Student: How can a nanobody grip a surface where greasy side chains lie among charged ones, given that burying the former pays and burying an unpaired charge costs?

Tutor: That is the problem on this target, a type II toxin-antitoxin system RelE/ParE family toxin from Alphaproteobacteria. Every structure here, and every gain, loss or tie, is a computational estimate rather than a measurement.

Student: The target sequence is: MEIVVTRTYARALRKMGVTPAEDAEIRATIAANPLAGDVIPGLDGLRKLRFAFGGRGKRGGGRAVYFLMLADDAAALVFAYAKADREDMTIAQKKMLKQLMEEIRNG

The starting nanobody is: QVQLQESGGGLVQAGGSLRLSCKASGILTGGYVMTWYRQAPGKERELVALIYGTVIIGTVDSVKGRFTISRDNVQNTVYLEMNNLKPEDTAVYYCNARRWKSGLSYWGQGTQVTVSS

Predicted structure:
């Protein structure tokens, strides 16, 4: 299983301050079980996987990672953001991801 | 049906550069994931780089910074720019086109890249 890192994903990780160890954990988790996470309806099979770094303390924010299976042997990491205490993607975030997926299809 | 033809392979000394081309019959805009794979003798075929639309563009870590994938939709061609080549890059390089969601996949015949020390 190969993991392809997009520029949008790499930029998001830097803004969130994700450590190399956390990045490796994200990649290893997806590579070991690419069907992990939830398929997001209406986004062409885009999957969301959450990671809780630093444990699940009182206020630990999670990371939401969005990835796309492109082949049996390849996944692309498309985007990430720090999740607050909310489970659901905001309307604005959904719209942004929808536009991104549309640009990919039409590219 | 999509037919793919790779070209640009050859013998090059370590540190050298090559550009591989993958020309397709028909239009490959949207809906296709274009991928370069390579296979060295006695090894499994491995992914090298892929491009899907204008946003998903990348390589595996082992060639990061040395290889670049791009596409020209007017020429219906995908490129792999290979710089700072090393003997371990020696392989047959294959182009693949897979239609998103349907799983239909097309392979080229491959082009040999040989890197001598």
């Amino acid at each position: 299983m190969e993991i392809v890192v997009t520029r949008t994903y790499a930029r998001a990780l830097r803004k969130m301050g994700v450590t190399p160890a956390e990045d490796a954990e994200i990649r290893a988790t997806i590579a070991a079980n690419p069907l992990a996470g939830d398929v997001i309806p209406g986004l062409d099979g885009l999957r969301k996987l959450r990671f809780a770094f630093g444990g699940r303390g009182k206020r630990g924010g999670g990371r939401a990672v969005y990835f796309l299976m492109l082949a049996d042997d390849a996944a692309a990491l498309v985007f990430a953001y720090a999740k607050a205490d909310r489970e659901d993607m905001t309307i604005a975030q959904k719209k942004m991801l929808k536009q991104l997926m549309e640009e990919i299809r039409n590219g | 049906q999509v037919q793919l033809q790779e070209s640009g392979g050859g013998l090059v000394q370590a540190g050298g550069s090559l550009r591989l081309s993958c020309k397709a019959s028909g239009i490959l805009t949207g809906g296709y994931v274009m991928t370069w794979y390579r296979q060295a003798p006695g090894k499994e075929r491995e992914l090298v780089a892929l491009i899907y639309g204008t946003v998903i563009i990348g390589t595996v870590d082992s060639v990061k910074g040395r290889f670049t994938i791009s596409r020209d939709n007017v020429q219906n061609t995908v490129y792999l720019e290979m710089n700072n080549l090393k003997p371990e890059d020696t392989a047959v390089y294959y182009c693949n086109a897979r239609r998103w969601k349907s799983g239909l996949s097309y392979w080229g015949q491959g082009t040999q890249v040989t890197v001598s020390s």

Tutor: Numbering runs sequentially along each chain, not by an antibody scheme. Replacements are always in the binder, and the starting design is the current lead.

Student: Are asparagine in place of Gly53 and valine in place of Arg98 tolerated?

Tutor: No, predicted affinity falls. In CDR3, Arg98 hydrogen-bonds to the backbone of target Leu70, which valine's side chain cannot do. Gly53, in CDR2, only grazes the target. The variant has no reliable pose, so the cause is uncertain.

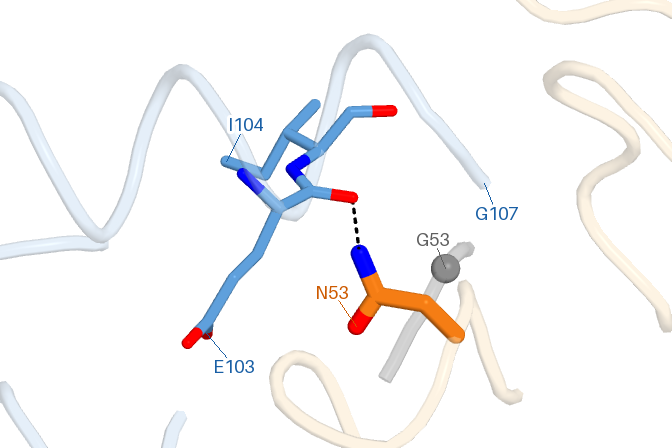
Asparagine in place of Gly53 near target Glu103, Ile104 and Gly107, with the old side chain gray, the new orange and the target blue. These views use one predicted model apiece and draw its polar contacts as dashes; the text counts only contacts that most of the models share.

Student: What is the net effect of leucine in place of Gly30 and aspartate in place of Ile57?

Tutor: A large predicted gain, and this becomes the current lead. Ile57 hardly reaches the target, whereas Asp57 forms a salt bridge and a backbone hydrogen bond with target Arg7. Leu30, in CDR1, makes no lasting contact, so charge pairing is the likelier explanation, though neither replacement is tested alone.

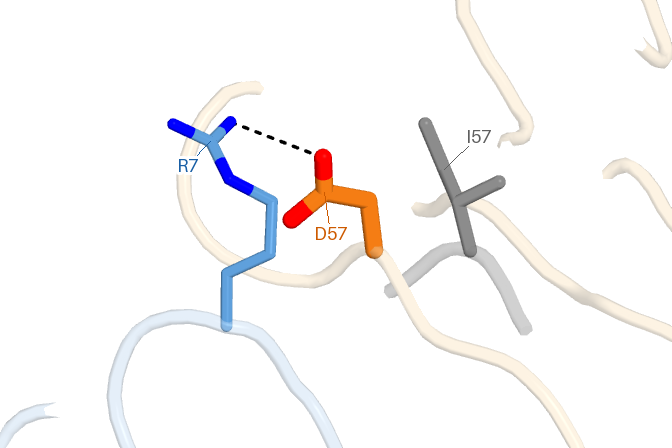
Aspartate in place of Ile57 beside target Arg7.

Student: Are arginine in place of Asp57 and tyrosine in place of Trp100 favourable?

Tutor: No, they are predicted to be strongly unfavourable. Arg57 loses the bonds to target Arg7, a like charge. Trp100, in CDR3, lies against target Asp44, Gly45, Phe67, Leu70 and Ile104 and hydrogen-bonds to the Met69 backbone. The smaller tyrosine keeps only Phe67, and the pose shifts.

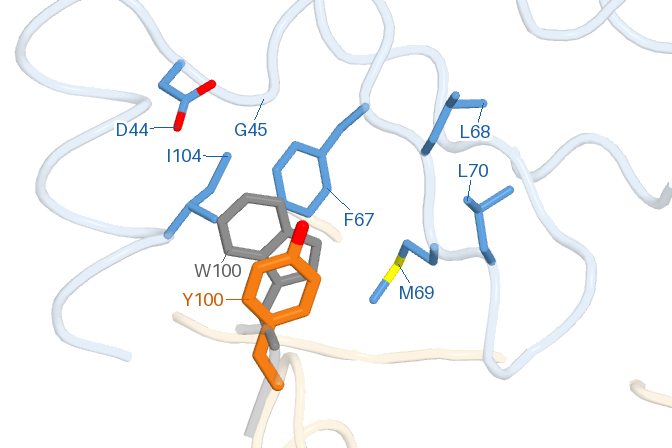
Tyrosine in place of Trp100 near target Phe67, Leu70 and Ile104.

Student: With asparagine in place of Thr54 and serine in place of Trp100, which binds more tightly, the variant or the current lead?

Tutor: The current lead, by a wide predicted margin. Asn54 keeps a backbone bond to target Glu103 but loses threonine's other hydrogen bonds to Gln99 and Glu103. Serine, probably too small to cover the tryptophan's patch, makes no stable contact, and the binder moves.

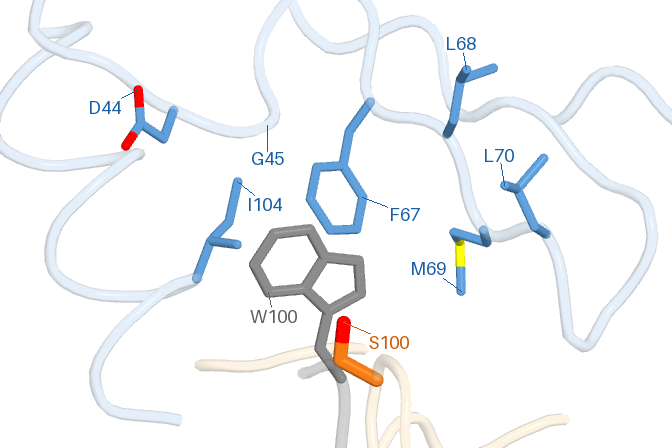
Serine in place of Trp100 near target Phe67, Leu70 and Ile104.

Student: Does affinity survive methionine in place of Leu50, histidine in place of Ile56 and asparagine in place of Trp100?

Tutor: No, predicted affinity drops sharply. Leu50 meets target Val4 and Leu70, while Ile56 meets Phe67, Leu70, Val78 and Leu100. Histidine and asparagine bring polar groups to largely greasy surfaces, a plausible cost, but no dependable pose emerges to confirm it.

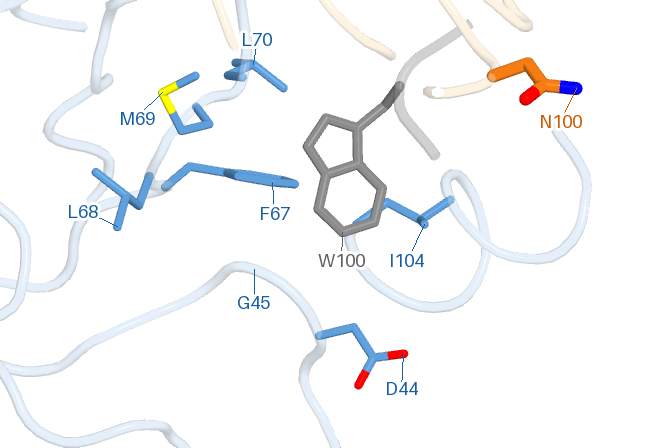
Asparagine in place of Trp100, laid onto the earlier pose, near target Phe67, Leu70 and Ile104.

Student: What is the net result of serine in place of Gly31, leucine in place of Tyr52 and phenylalanine in place of Ile56?

Tutor: A large gain in predicted binding, making this the current lead. The pose shifts, and Phe56 settles among target Thr8, Val78, Met96, Leu97 and Leu100, a mostly hydrophobic pocket that seems suited to a broad ring. Leu52 keeps only target Phe67 from the tyrosine's partners, and Ser31 just brushes the target. The credit belongs to the combination.

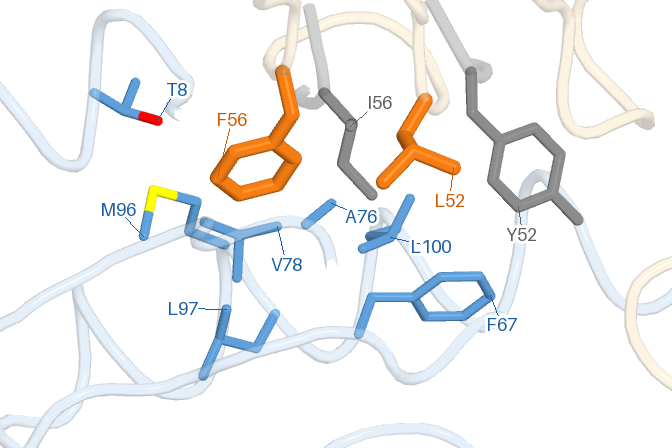
Phenylalanine in place of Ile56 and leucine in place of Tyr52, with target Phe67, Val78, Met96, Leu97 and Leu100.

Student: Do glutamate in place of Gly53, methionine in place of Phe56 and glutamate in place of Trp100 help?

Tutor: No, the prediction is much worse. Glu53 puts a negative charge near target Glu103, and Met56 loses target Leu97. Trp100 in the current lead touches target Gly45, Phe67, Met101 and Ile104 and bonds to the Ile104 backbone; glutamate retains only Phe67. Both repulsion and lost packing may contribute.

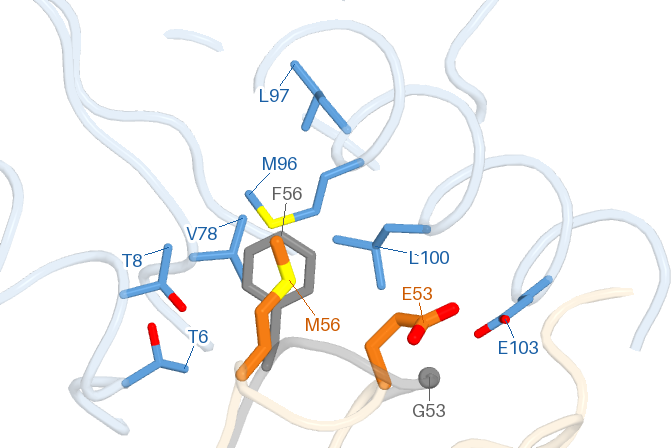
Methionine in place of Phe56 and glutamate in place of Gly53, with target Met96, Leu97, Leu100 and Glu103.

Student: How does a variant with alanine in place of Gly53 and arginine in place of Thr54 compare?

Tutor: The current lead is predicted to bind far more tightly. Yet Ala53 gains contact with target Leu100 and Glu103, and Arg54 trades a hydrogen bond for a salt bridge to that glutamate. Binder Leu30 and Tyr32 lose their contacts, but the contacts hardly explain so large a loss.

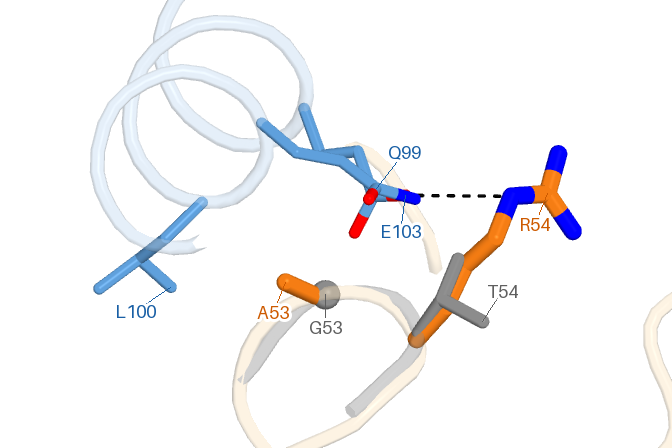
Arginine in place of Thr54 and alanine in place of Gly53, with target Gln99, Leu100 and Glu103.

Student: Can CDR1 tolerate isoleucine in place of Leu30, alanine in place of Tyr32 and alanine in place of Val33?

Tutor: No, much predicted affinity is lost. Ile30 touches target Glu103 just as leucine does. The alanines, however, give up Tyr32's contact with target Gly107 and Val33's with target Phe67, presumably because a methyl group cannot reach.

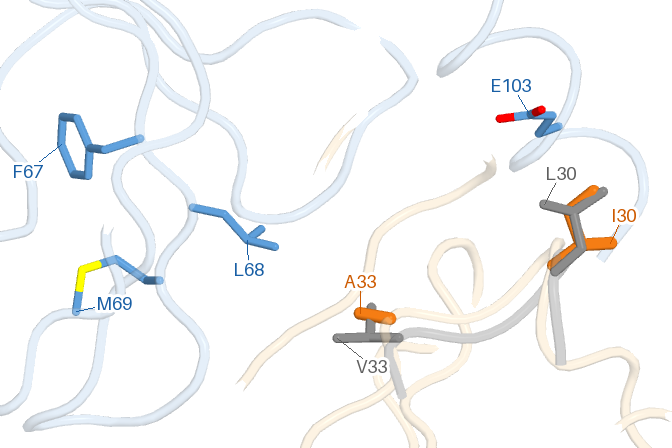
Isoleucine in place of Leu30 and alanine in place of Val33, with target Phe67 and Glu103.

Student: What is the overall effect of glutamate in place of Gly53, lysine in place of Gly58 and serine in place of Trp100?

Tutor: A large predicted loss. The glycines lie close to the target's Glu103 and its Val4 to Thr6 strand, respectively, where long charged side chains may not fit, and serine removes the tryptophan's ring. With the pose unresolved, these remain guesses.

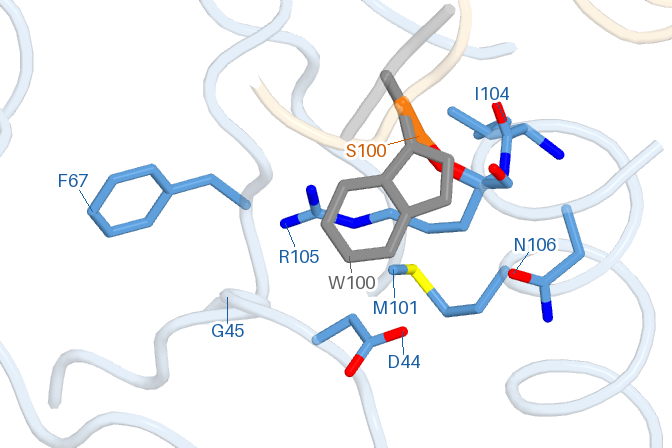
Serine in place of Trp100 near target Phe67, Met101 and Ile104.

Student: Is it favourable to have asparagine in place of Val33, asparagine in place of Thr35 and threonine in place of Asp57?

Tutor: No, it is computed to be highly unfavourable. Thr57 keeps the backbone bond to target Arg7 but, being neutral, loses the salt bridge. Asn33 leaves target Phe67, and Asn35 loses threonine's faint touch on target Met69. Backbone bonding at position 57 is apparently insufficient to rescue this combination.

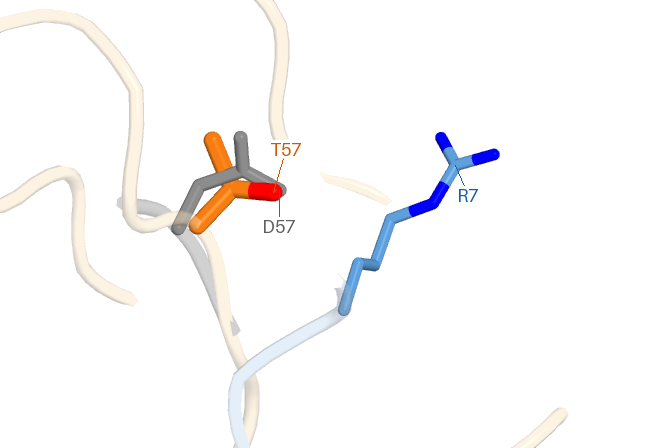
Threonine in place of Asp57 beside target Arg7.

Student: Which holds tighter, the current lead or a variant with glutamate in place of Gly53 and lysine in place of Arg98?

Tutor: The current lead, by far, in the predictions. Lysine keeps the charge and the contact with target Ala71, but loses arginine's salt bridge to target Asp72, perhaps through shorter reach. The pose also shifts, with Glu53 now against target Met96, so lysine cannot take all the blame.

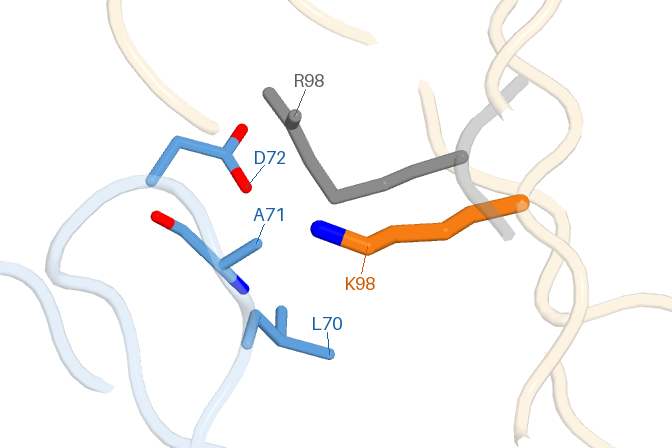
Lysine in place of Arg98 near target Leu70, Ala71 and Asp72.

Student: Are valine in place of Phe56 and tryptophan in place of Arg99 tolerated?

Tutor: No, predicted affinity falls steeply. Val56 touches target Thr6, Val78 and Leu100 but misses Thr8, Met96 and Leu97, suggesting an underfilled pocket. Trp99 loses arginine's hydrogen bond to the backbone of target Gly107 and finds no regular partner.

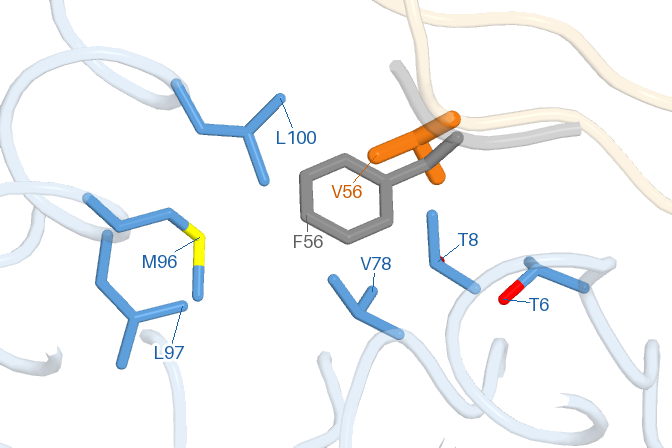
Valine in place of Phe56 among target Val78, Met96, Leu97 and Leu100.

Student: What is the net effect of tyrosine in place of Phe56 and arginine in place of Gly103?

Tutor: A large loss in modelled binding. Tyrosine keeps a ring but loses target Met96 and Leu97, possibly because its hydroxyl is awkward to bury. In CDR3, Gly103 only skims target Ala71, and arginine there makes no lasting contact.

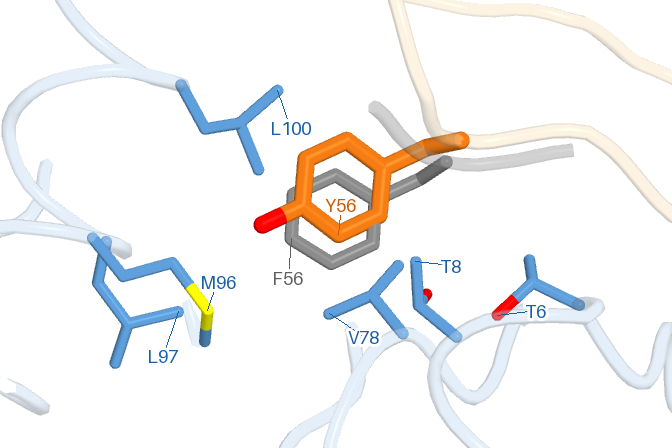
Tyrosine in place of Phe56 among target Val78, Met96, Leu97 and Leu100.

Student: Would glutamate in place of Tyr32 and leucine in place of Phe56 be favourable?

Tutor: No, they are predicted to do considerable harm. Glu32 loses contact with target Gly107. Leu56, like valine, reaches target Thr6, Val78 and Leu100 but misses Met96 and Leu97, so hydrophobicity without the ring's shape seems inadequate.

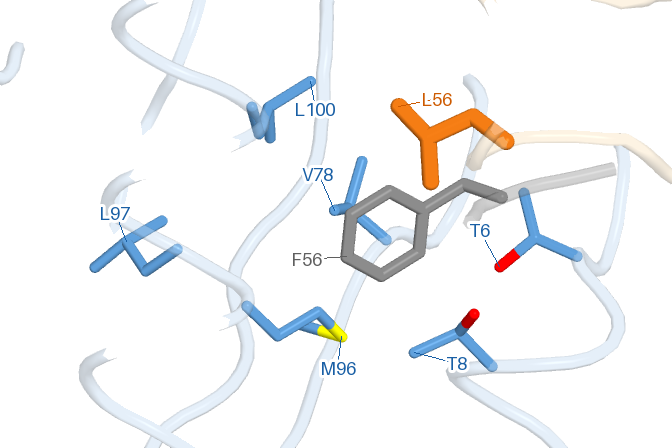
Leucine in place of Phe56 among target Val78, Met96, Leu97 and Leu100.

Student: How does the current lead compare with a variant carrying arginine in place of Thr54, isoleucine in place of Phe56 and valine in place of Leu104?

Tutor: The current lead is predicted to bind more tightly. Arg54 makes a salt bridge to target Glu103 but loses threonine's hydrogen bonds, and Ile56 misses target Met96 and Leu97. Binder position 104 stays off the target either way. The new charge pair apparently fails to compensate.

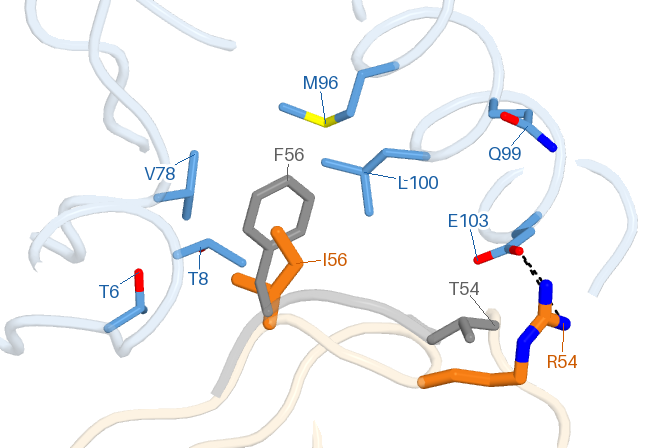
Isoleucine in place of Phe56 and arginine in place of Thr54, with target Val78, Met96, Leu100 and Glu103.

Student: Is affinity preserved with isoleucine in place of Leu50 and serine in place of Thr54?

Tutor: Yes, predicted affinity is about unchanged, and the current lead stays. Ile50 keeps target Val4 and Met69 while losing Ala76. Serine keeps the hydrogen bonds to target Glu103 and adds Gln99. Both preserve the original chemistry, which probably explains the tie.

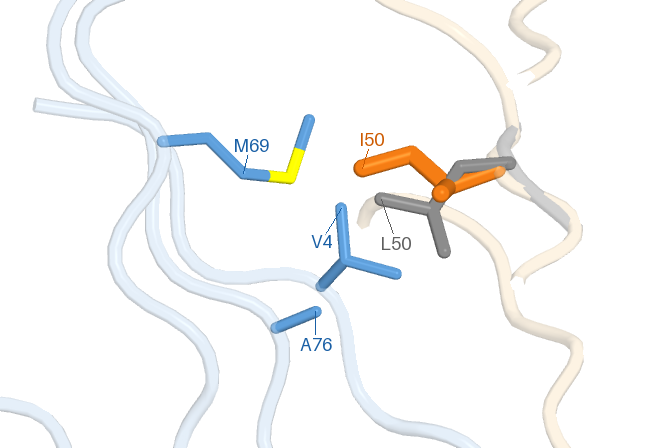
Isoleucine in place of Leu50 near target Val4, Met69 and Ala76.

Student: What is the net result of aspartate in place of Gly58 and histidine in place of Arg98?

Tutor: A large predicted loss. Aspartate may crowd the target's Val4 to Thr6 strand, and histidine, short and mostly neutral, is a poor substitute in the salt bridge to target Asp72. The binder cannot be placed reliably, so both reasons are inferences.

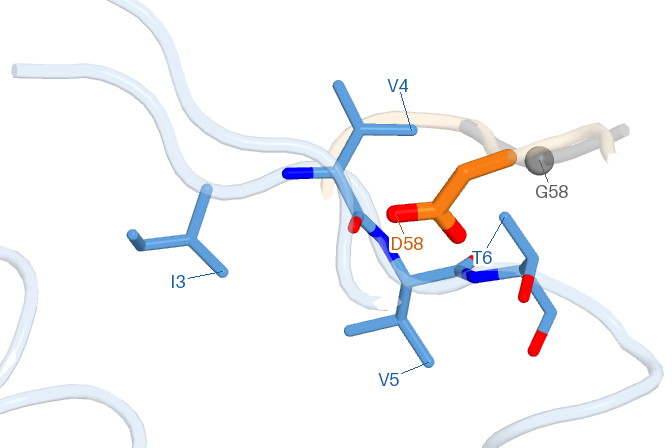
Aspartate in place of Gly58, laid onto the earlier pose, beside target Val4, Val5 and Thr6.

Student: Which design is best overall?

Tutor: The one carrying Leu30, Ser31, Leu52, Phe56 and Asp57, predicted to bind far better than the start, with a confidently modelled interface.

Its sequence is: QVQLQESGGGLVQAGGSLRLSCKASGILTLSYVMTWYRQAPGKERELVALILGTVFDGTVDSVKGRFTISRDNVQNTVYLEMNNLKPEDTAVYYCNARRWKSGLSYWGQGTQVTVSS

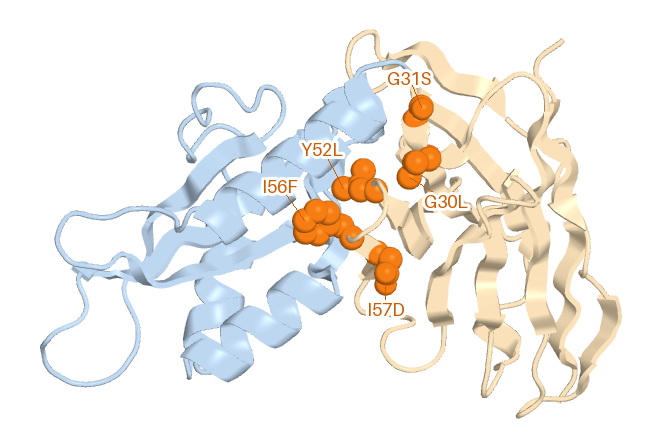
The whole final complex, with the target pale blue, the binder pale orange and side chains that differ from the start as orange spheres.

Student: So what does this target want from a binder?

Tutor: The predictions favor hydrophobic packing flanked by matched polar partners. In CDR2, that means phenylalanine at 56 reaching target Met96 and Leu97, aspartate at 57 pairing with target Arg7, a small hydroxyl at 54 for target Glu103, and leucine or isoleucine at 50. In CDR3, they favor tryptophan at 100 against target Phe67, Met101 and Ile104, with arginines at 98 and 99 for target Asp72 and the Gly107 backbone. Binder Val33 and Leu52 also cover that Phe67.

They disfavor smaller or more polar side chains at binder positions 56 and 100, trimming Tyr32 and Val33, losing the charge pairs, and enlarging Gly53 or Gly58. Because every variant combines replacements, the case for any single position remains an inference.